# Minibinder design against a FeoC domain protein

The target is the transcriptional regulator HTH-type FeoC domain-containing protein from Alteromonadaceae.

Target sequence: MILQALKSYIEENPGVLLNQVAKHFSLSDDAALAMLQPWVKRHKLRVVKLGSCNKGCGCSASEEQWQLYWQNDNSIGVTC

Starting binder sequence: SQAEREFLRIIARARAMGARRWIERFILAIMEYVRGYSRREQIRMAREIVEEFLAEEDLSERDRRILRRILRMFEELEANQ

Predicted complex (target, then binder):
Amino acid sequence: MILQALKSYIEENPGVLLNQVAKHFSLSDDAALAMLQPWVKRHKLRVVKLGSCNKGCGCSASEEQWQLYWQNDNSIGVTC
Amino acid sequence: SQAEREFLRIIARARAMGARRWIERFILAIMEYVRGYSRREQIRMAREIVEEFLAEEDLSERDRRILRRILRMFEELEANQ
């Protein structure tokens, strides 16, 4: 189903971008994130922001690149 | 659409029951995902997705209770088609 498909896709593609996941499943970035949010909240899924937008904190999510990693003991040492 | 109104009605009821914001957004995301299918299919798919999510671990008892009630609302809609 969609939830297992999302999980499997991210597990199989460490570092996949949120917008790639959204496009793959025909969702907006916001909808894709909403389906993933319970895992983010429980630290099962790590979200890593790539770069910063030109407009400071007011950028839309569609222009930001967010990498996704399924959380485990060898997760990325993210400093942000 | 008719299905969209049913989804929004369920979201409103979930909010009244104390659903956290992420649950509301989760139901909205389901609505977007199933967009384009018939009303019957949208409700069936939504029921299946909520069932799948309840099978996942890492939910608080409060959130699980609310999601089970949401599941029942979709089941009732499906039965009344």
């Amino acid at each position: 189903m969609i939830l297992q498909a999302l999980k499997s896709y991210i597990e199989e593609n460490p570092g996949v971008l949120l917008n790639q996941v959204a496009k793959h499943f025909s969702l907006s970035d916001d909808a894709a994130l909403a389906m993933l949010q319970p895992w983010v909240k429980r630290h099962k899924l790590r979200v890593v922001k790539l770069g910063s937008c030109n407009k400071g904190c007011g950028c839309s999510a569609s222009e930001e690149q967010w990498q996704l990693y399924w959380q485990n003991d060898n997760s990325i040492g993210v400093t942000c | 659409s008719q299905a969209e109104r049913e989804f929004l009605r369920i979201i409103a009821r979930a909010r009244a029951m104390g659903a956290r914001r992420w649950i509301e957004r989760f139901i909205l995301a389901i609505m977007e995902y199933v967009r384009g299918y018939s009303r019957r299919e949208q409700i069936r798919m939504a029921r299946e997705i909520v069932e799948e999510f309840l099978a996942e671990e890492d939910l608080s008892e409060r959130d699980r209770r609310i999601l089970r009630r949401i599941l029942r609302m979709f089941e009732e809609l499906e039965a009344n088609q």

All structures and effects on binding described here are computed predictions, not measurements.

1. The first mutant carries I49T and D58G. The binder's I49, in helix 3, rests against target I2 and L3, while its loop residue D58 lies against target R42 and forms a backbone hydrogen bond with it. Here is the call for the pair: predicted binding is up. The smaller threonine keeps both neighbours, and glycine only grazes R42. Binder W22 now meets target K41, and binder R20 no longer sits near that like charge. A more flexible loop may let the binder settle better, but neither mutation is tested alone. Both are carried forward.

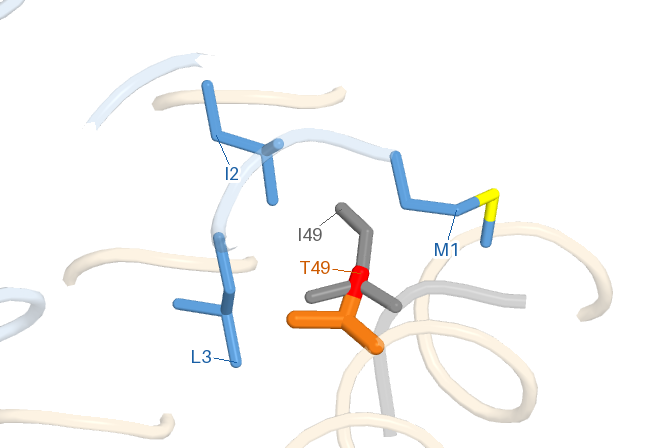
I49T beside target M1, I2 and L3, with the old side chain gray, the new one orange and target residues blue. Only one of the repeated predictions is pictured each time, with dashes for its possible hydrogen bonds; only those that persist from model to model count as bonds in the text.

2. E32L and E52S replace two glutamates. E32, in helix 2, hydrogen-bonds to the side chain and backbone of target S28 and touches A31; E52, in helix 3, lies along target M1, L3 and Q4 and bonds to the Q4 backbone. It would seem that these mutations leave predicted affinity far lower. L32 makes no lasting contact, and S52 keeps only M1. Binder F53 also loses target L3, although binder I30 gains target M35. The missing hydrogen bonds are the likely cost.

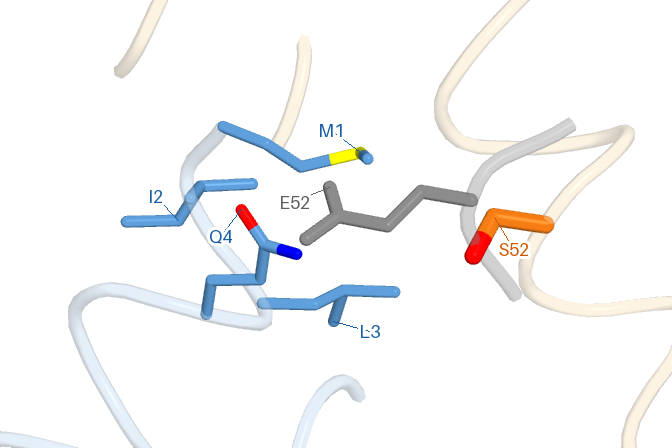
E52S with target residues M1 through Q4.

3. E32I and Y33K alter neighbours in helix 2, where E32 bonds to target S28 and Y33 leans on target I2 and M35. Modeling suggests that, upon these mutations, the binder loses much of its affinity. No reliable bound arrangement emerges. Isoleucine cannot supply the glutamate's hydrogen bonds, and lysine brings charge to a nonpolar patch, so either could be responsible.

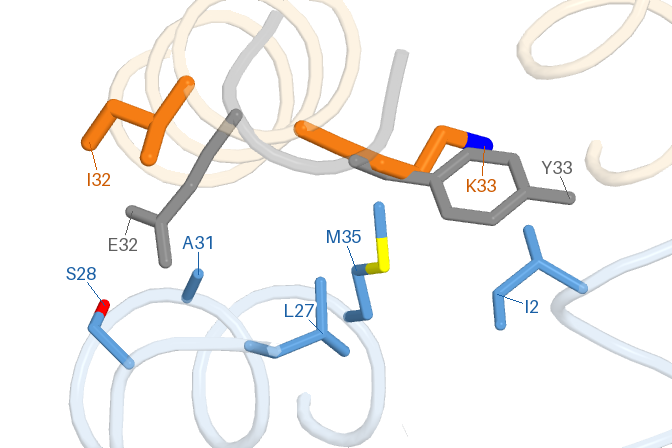
Y33K and E32I with target I2, L27, S28, A31 and M35.

4. E4D and E57D each shorten an acidic side chain. Binder E4, in helix 1, has no regular partner on the target, and loop residue E57 just brushes target R42. Following these mutations, predicted binding is essentially unaltered. D57 gains a backbone hydrogen bond to R42, while binder R20 returns to the vicinity of target K41. These effects may cancel or simply be small, and neither mutation is kept.

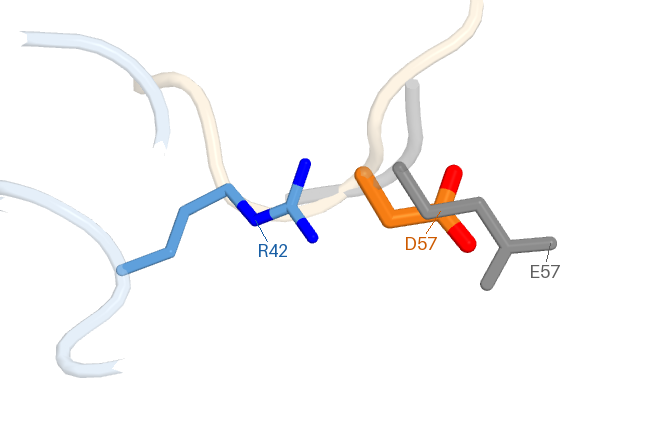
E57D with target R42.

5. Y33L and E52T replace the ring that touches target I2 and M35 and the glutamate that grips the target's N-terminal residues. Here is the call for this mutant: computed binding is sharply down. The binder cannot be placed with confidence. Threonine is probably too short to reach the target's Q4 backbone, and leucine may fit less well than a flat ring, but the two effects cannot be separated.

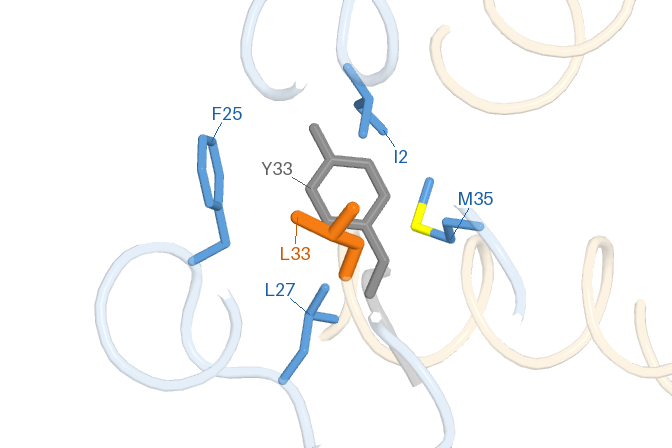
Y33L with target I2, F25, L27 and M35.

6. A29V enlarges a helix 2 residue that sits against target A31 and M35, while F53S removes a helix 3 ring from target L3 and P38. It would seem that the combination leaves expected affinity much lower. The modelled complex is too uncertain to show contacts. Plausibly, the branched valine crowds a close approach between helices, serine leaves a hydrophobic surface uncovered, or both.

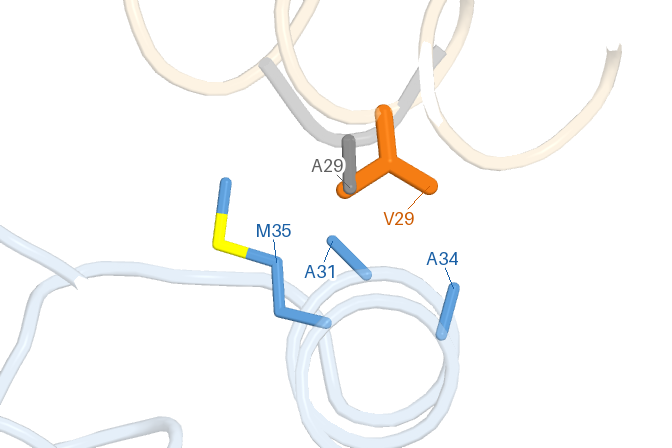
A29V with target A31, A34 and M35.

7. Y33H and F53L trim two aromatic residues, the first touching target I2 and M35, the second target L3 and P38. Modeling suggests that the binder gains a great deal of affinity. H33 keeps both partners, whereas L53 keeps only P38. Binder T49 also parts from target L3, and binder W22 from target K41, so the contacts do not explain the gain. Smaller side chains may let the helices seat more comfortably. This mutant becomes the best design so far.

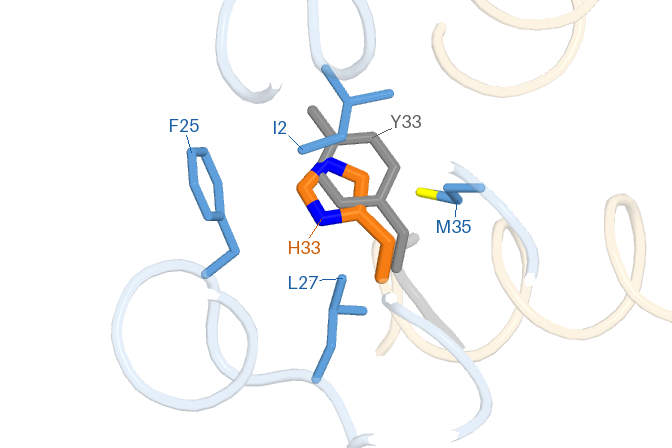
Y33H with target I2, F25, L27 and M35.

8. A29W puts the largest side chain where alanine meets target A31 and M35, and H33Y restores tyrosine beside target I2 and M35. Following these mutations, predicted binding is greatly reduced, and the binder finds no convincing position. Since tyrosine was accommodated at position 33 earlier, suspicion falls on tryptophan, which probably cannot fit in the space of a methyl group.

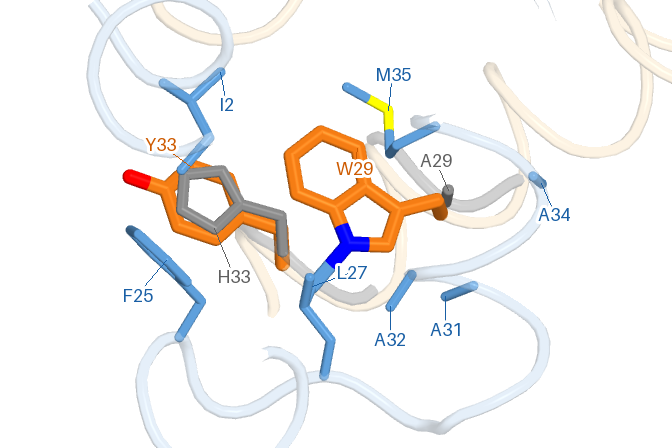
A29W and H33Y with target residues including I2, A31, A34 and M35.

9. E24L, in helix 2, and E61A, in helix 4, remove two binder charges that have no sustained contact with the target. Here is the call for these mutations: predicted binding is flat. Neither new residue engages the target, although binder E32 now also presses against target S28. Both positions appear to lie outside the interface, and the mutant is set aside.

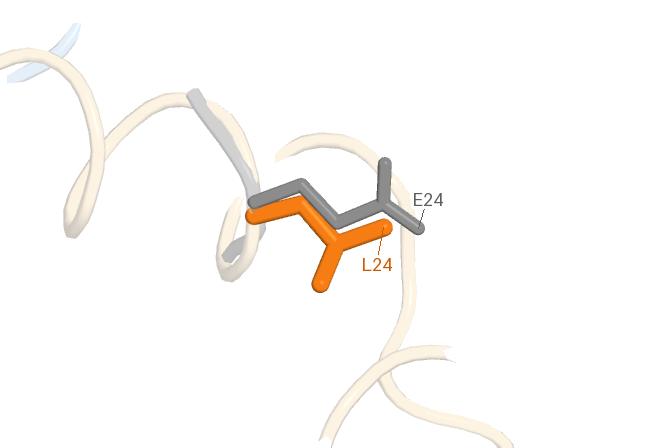
E24L, with no target residue near enough to be drawn.

10. R20A removes a positive loop residue near target K41, and H33Y again exchanges the ring on target I2 and M35. It would seem that this pair leaves predicted affinity about where it was. A20 is free of the target, Y33 keeps the histidine's partners, and binder W22 regains K41. Either ring appears acceptable, which hints that F53L drove the gain in mutant 7, unless relief of charge repulsion hides a cost of tyrosine here. Neither mutation is retained.

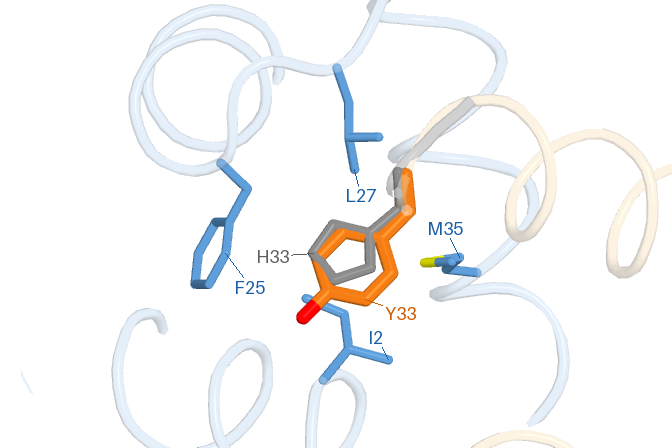
H33Y with target I2, F25, L27 and M35.

11. E56D and G58R change the loop after helix 3. E56 lies against target W39 and hydrogen-bonds to it, while G58 scarcely reaches target R42. Modeling suggests that, with these mutations, the binder loses affinity. The shorter D56 hardly meets W39. R58 contacts target R42 and K44 and makes a backbone hydrogen bond to R42, while binder E57 loses the one it has in the best design so far. The loosened hold on W39 and repulsion from K44 may both contribute.

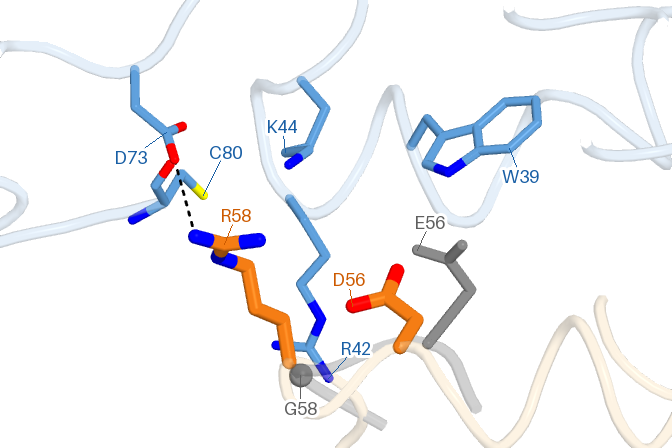
G58R and E56D with target residues including W39, R42 and K44.

12. R20M replaces the arginine near target K41, and F26Y adds a hydroxyl to a helix 2 ring that covers target L3 and M35. Following these mutations, computed binding is reduced. M20 has no stable contact, and Y26 keeps M35 but trades L3 for target P38. Because losing the arginine was tolerated in mutant 10, the likelier cause is a polar hydroxyl in nonpolar surroundings.

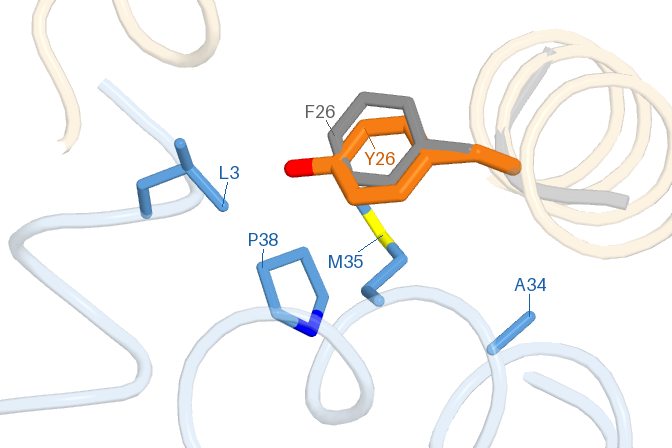
F26Y with target L3, A34, M35 and P38.

13. E32R reverses the charge of the residue that touches target L27 and bonds to S28, and H33N removes the ring from target I2 and M35. Here is the call for the two together: predicted binding is steeply down. R32 only skims S28, N33 shifts to L27, and binder E57 loses its backbone bond to target R42. Arginine cannot accept hydrogen bonds as a carboxylate does, and asparagine offers little nonpolar surface, so both may hurt.

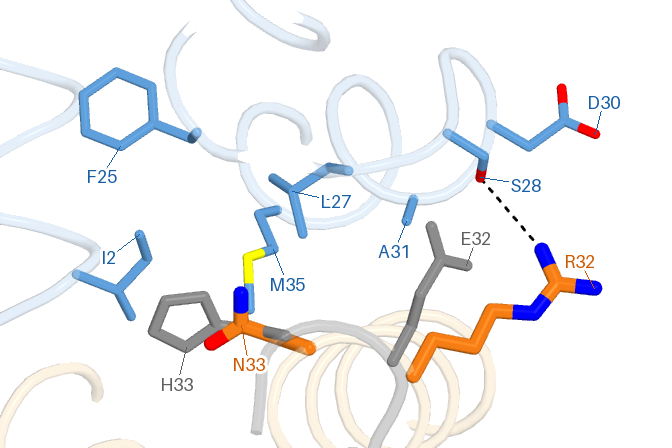
H33N and E32R with target residues including I2, L27, S28 and M35.

14. L53M lengthens the side chain on target P38, and E56F replaces the glutamate bonded to target W39. It would seem that these mutations leave modelled affinity far lower. Yet M53 reaches target L3 as well as P38, and F56 lies against P38 and W39. The hydrogen bond to W39 is gone, as is the backbone bond from binder E57 to target R42. Added hydrophobic contact apparently does not repay those losses, and the extra bulk may itself be unwelcome.

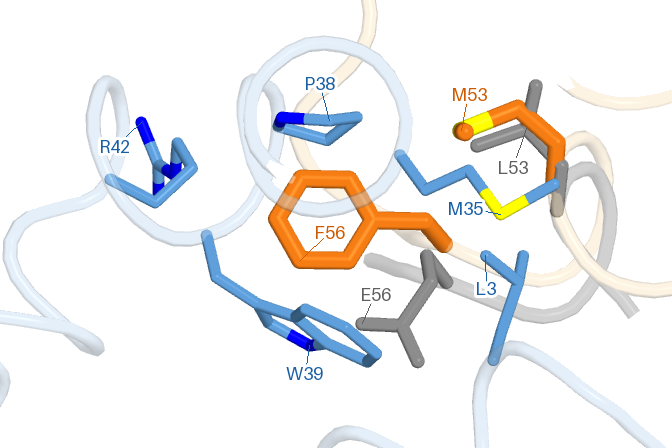
E56F and L53M with target L3, M35, P38, W39 and R42.

15. A29L enlarges the alanine facing target A31 and M35. E52F replaces a glutamate that touches target M1 and L3 and bonds to the backbone of L3 and Q4. Modeling suggests that the binder suffers a large loss of affinity, with no dependable picture of the complex. Phenylalanine's side chain cannot make those hydrogen bonds, and leucine may force the helices apart.

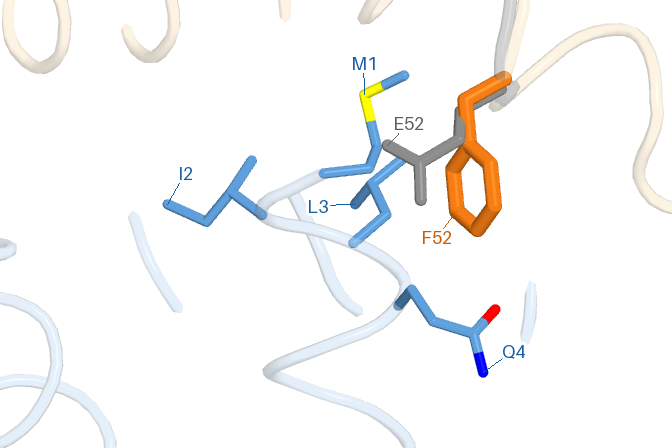
E52F with target M1, I2, L3 and Q4.

16. L53V shortens the residue on target P38, and G58E adds an acidic side chain where glycine lightly touches target R42. Following these mutations, predicted binding is reduced. V53 contacts target L3 and P38, while E58 lies against R42 and takes over the backbone hydrogen bond from binder E57. The same exchange accompanied arginine in mutant 11, suggesting that the loop prefers glycine to either charge. Valine's poorer fit to helical structure could also matter.

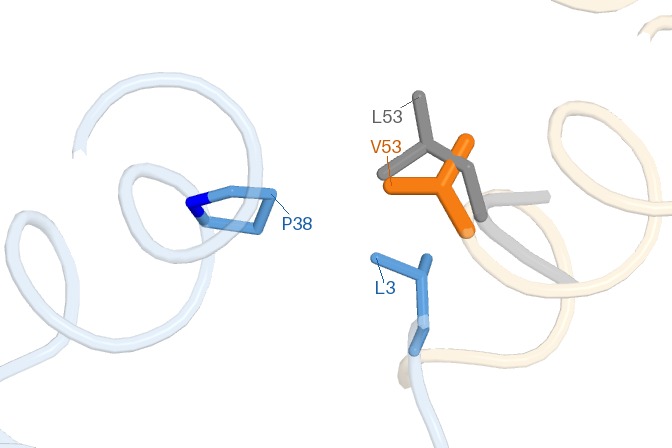
L53V with target L3 and P38.

17. A29L and I30T change adjacent residues in helix 2, where A29 meets target A31 and M35 and I30 makes only glancing contact with M35. Here is the call for this pair: expected binding is far down. The binder's placement is again uncertain. Since I30 contributes little contact, crowding by leucine is the simpler explanation, although threonine might also weaken the binder's fold.

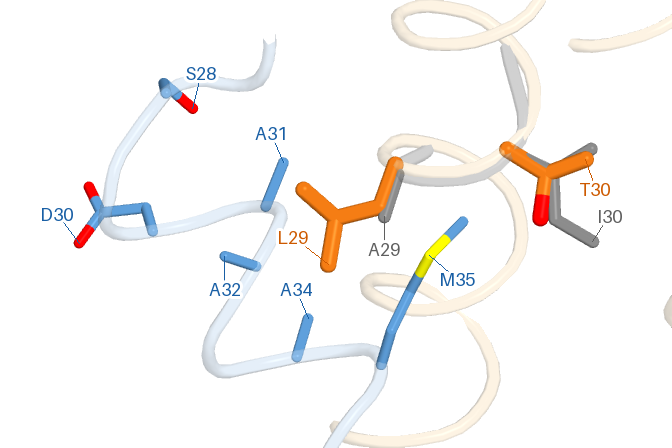
A29L and I30T laid onto the earlier design's pose, with target residues including A31, A34 and M35.

The best design overall is mutant 7, which carries I49T, D58G, Y33H and F53L. It is predicted to bind far better than the starting design, with a confidently modelled interface.

Final binder sequence: SQAEREFLRIIARARAMGARRWIERFILAIMEHVRGYSRREQIRMARETVEELLAEEGLSERDRRILRRILRMFEELEANQ

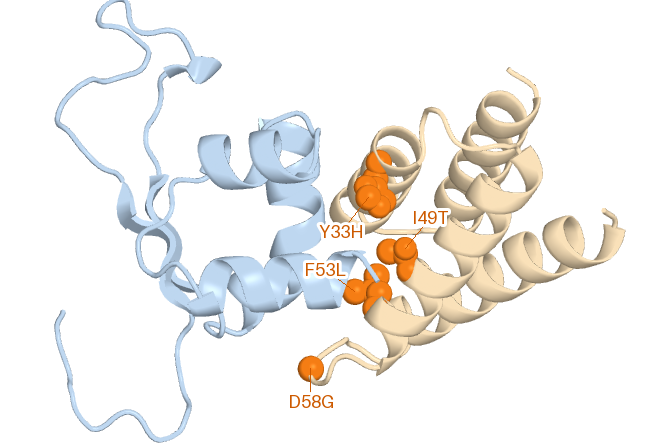
The final complex, with the target pale blue, the binder pale orange and side chains that differ from the start as orange spheres.

The predictions favor a binder whose helices 2 and 3 cover the target's nonpolar I2, L3, A31, M35 and P38 with closely sized side chains. On the binder, that means phenylalanine at 26, alanine at 29, a histidine or tyrosine ring at 33 and leucine at 53, with threonine sufficient at 49. Binder W22 and E48 also touch target P38 and M1, respectively, but are never varied.

Around this patch, the predictions favor binder glutamates that form hydrogen bonds: E32 to target S28, E52 to the backbone of target L3 and Q4, and E56 to target W39. Glycine appears to suit position 58, beside the salt bridge and backbone bond from binder E57 to target R42.

They disfavor anything larger than alanine at 29, replacement of the glutamates at 32, 52 and 56, and probably a hydroxyl on the ring at 26. Because every mutant changes two residues, these preferences are inferences. Together they suggest that close fit and well-placed hydrogen bonds matter more to this target than added hydrophobic bulk.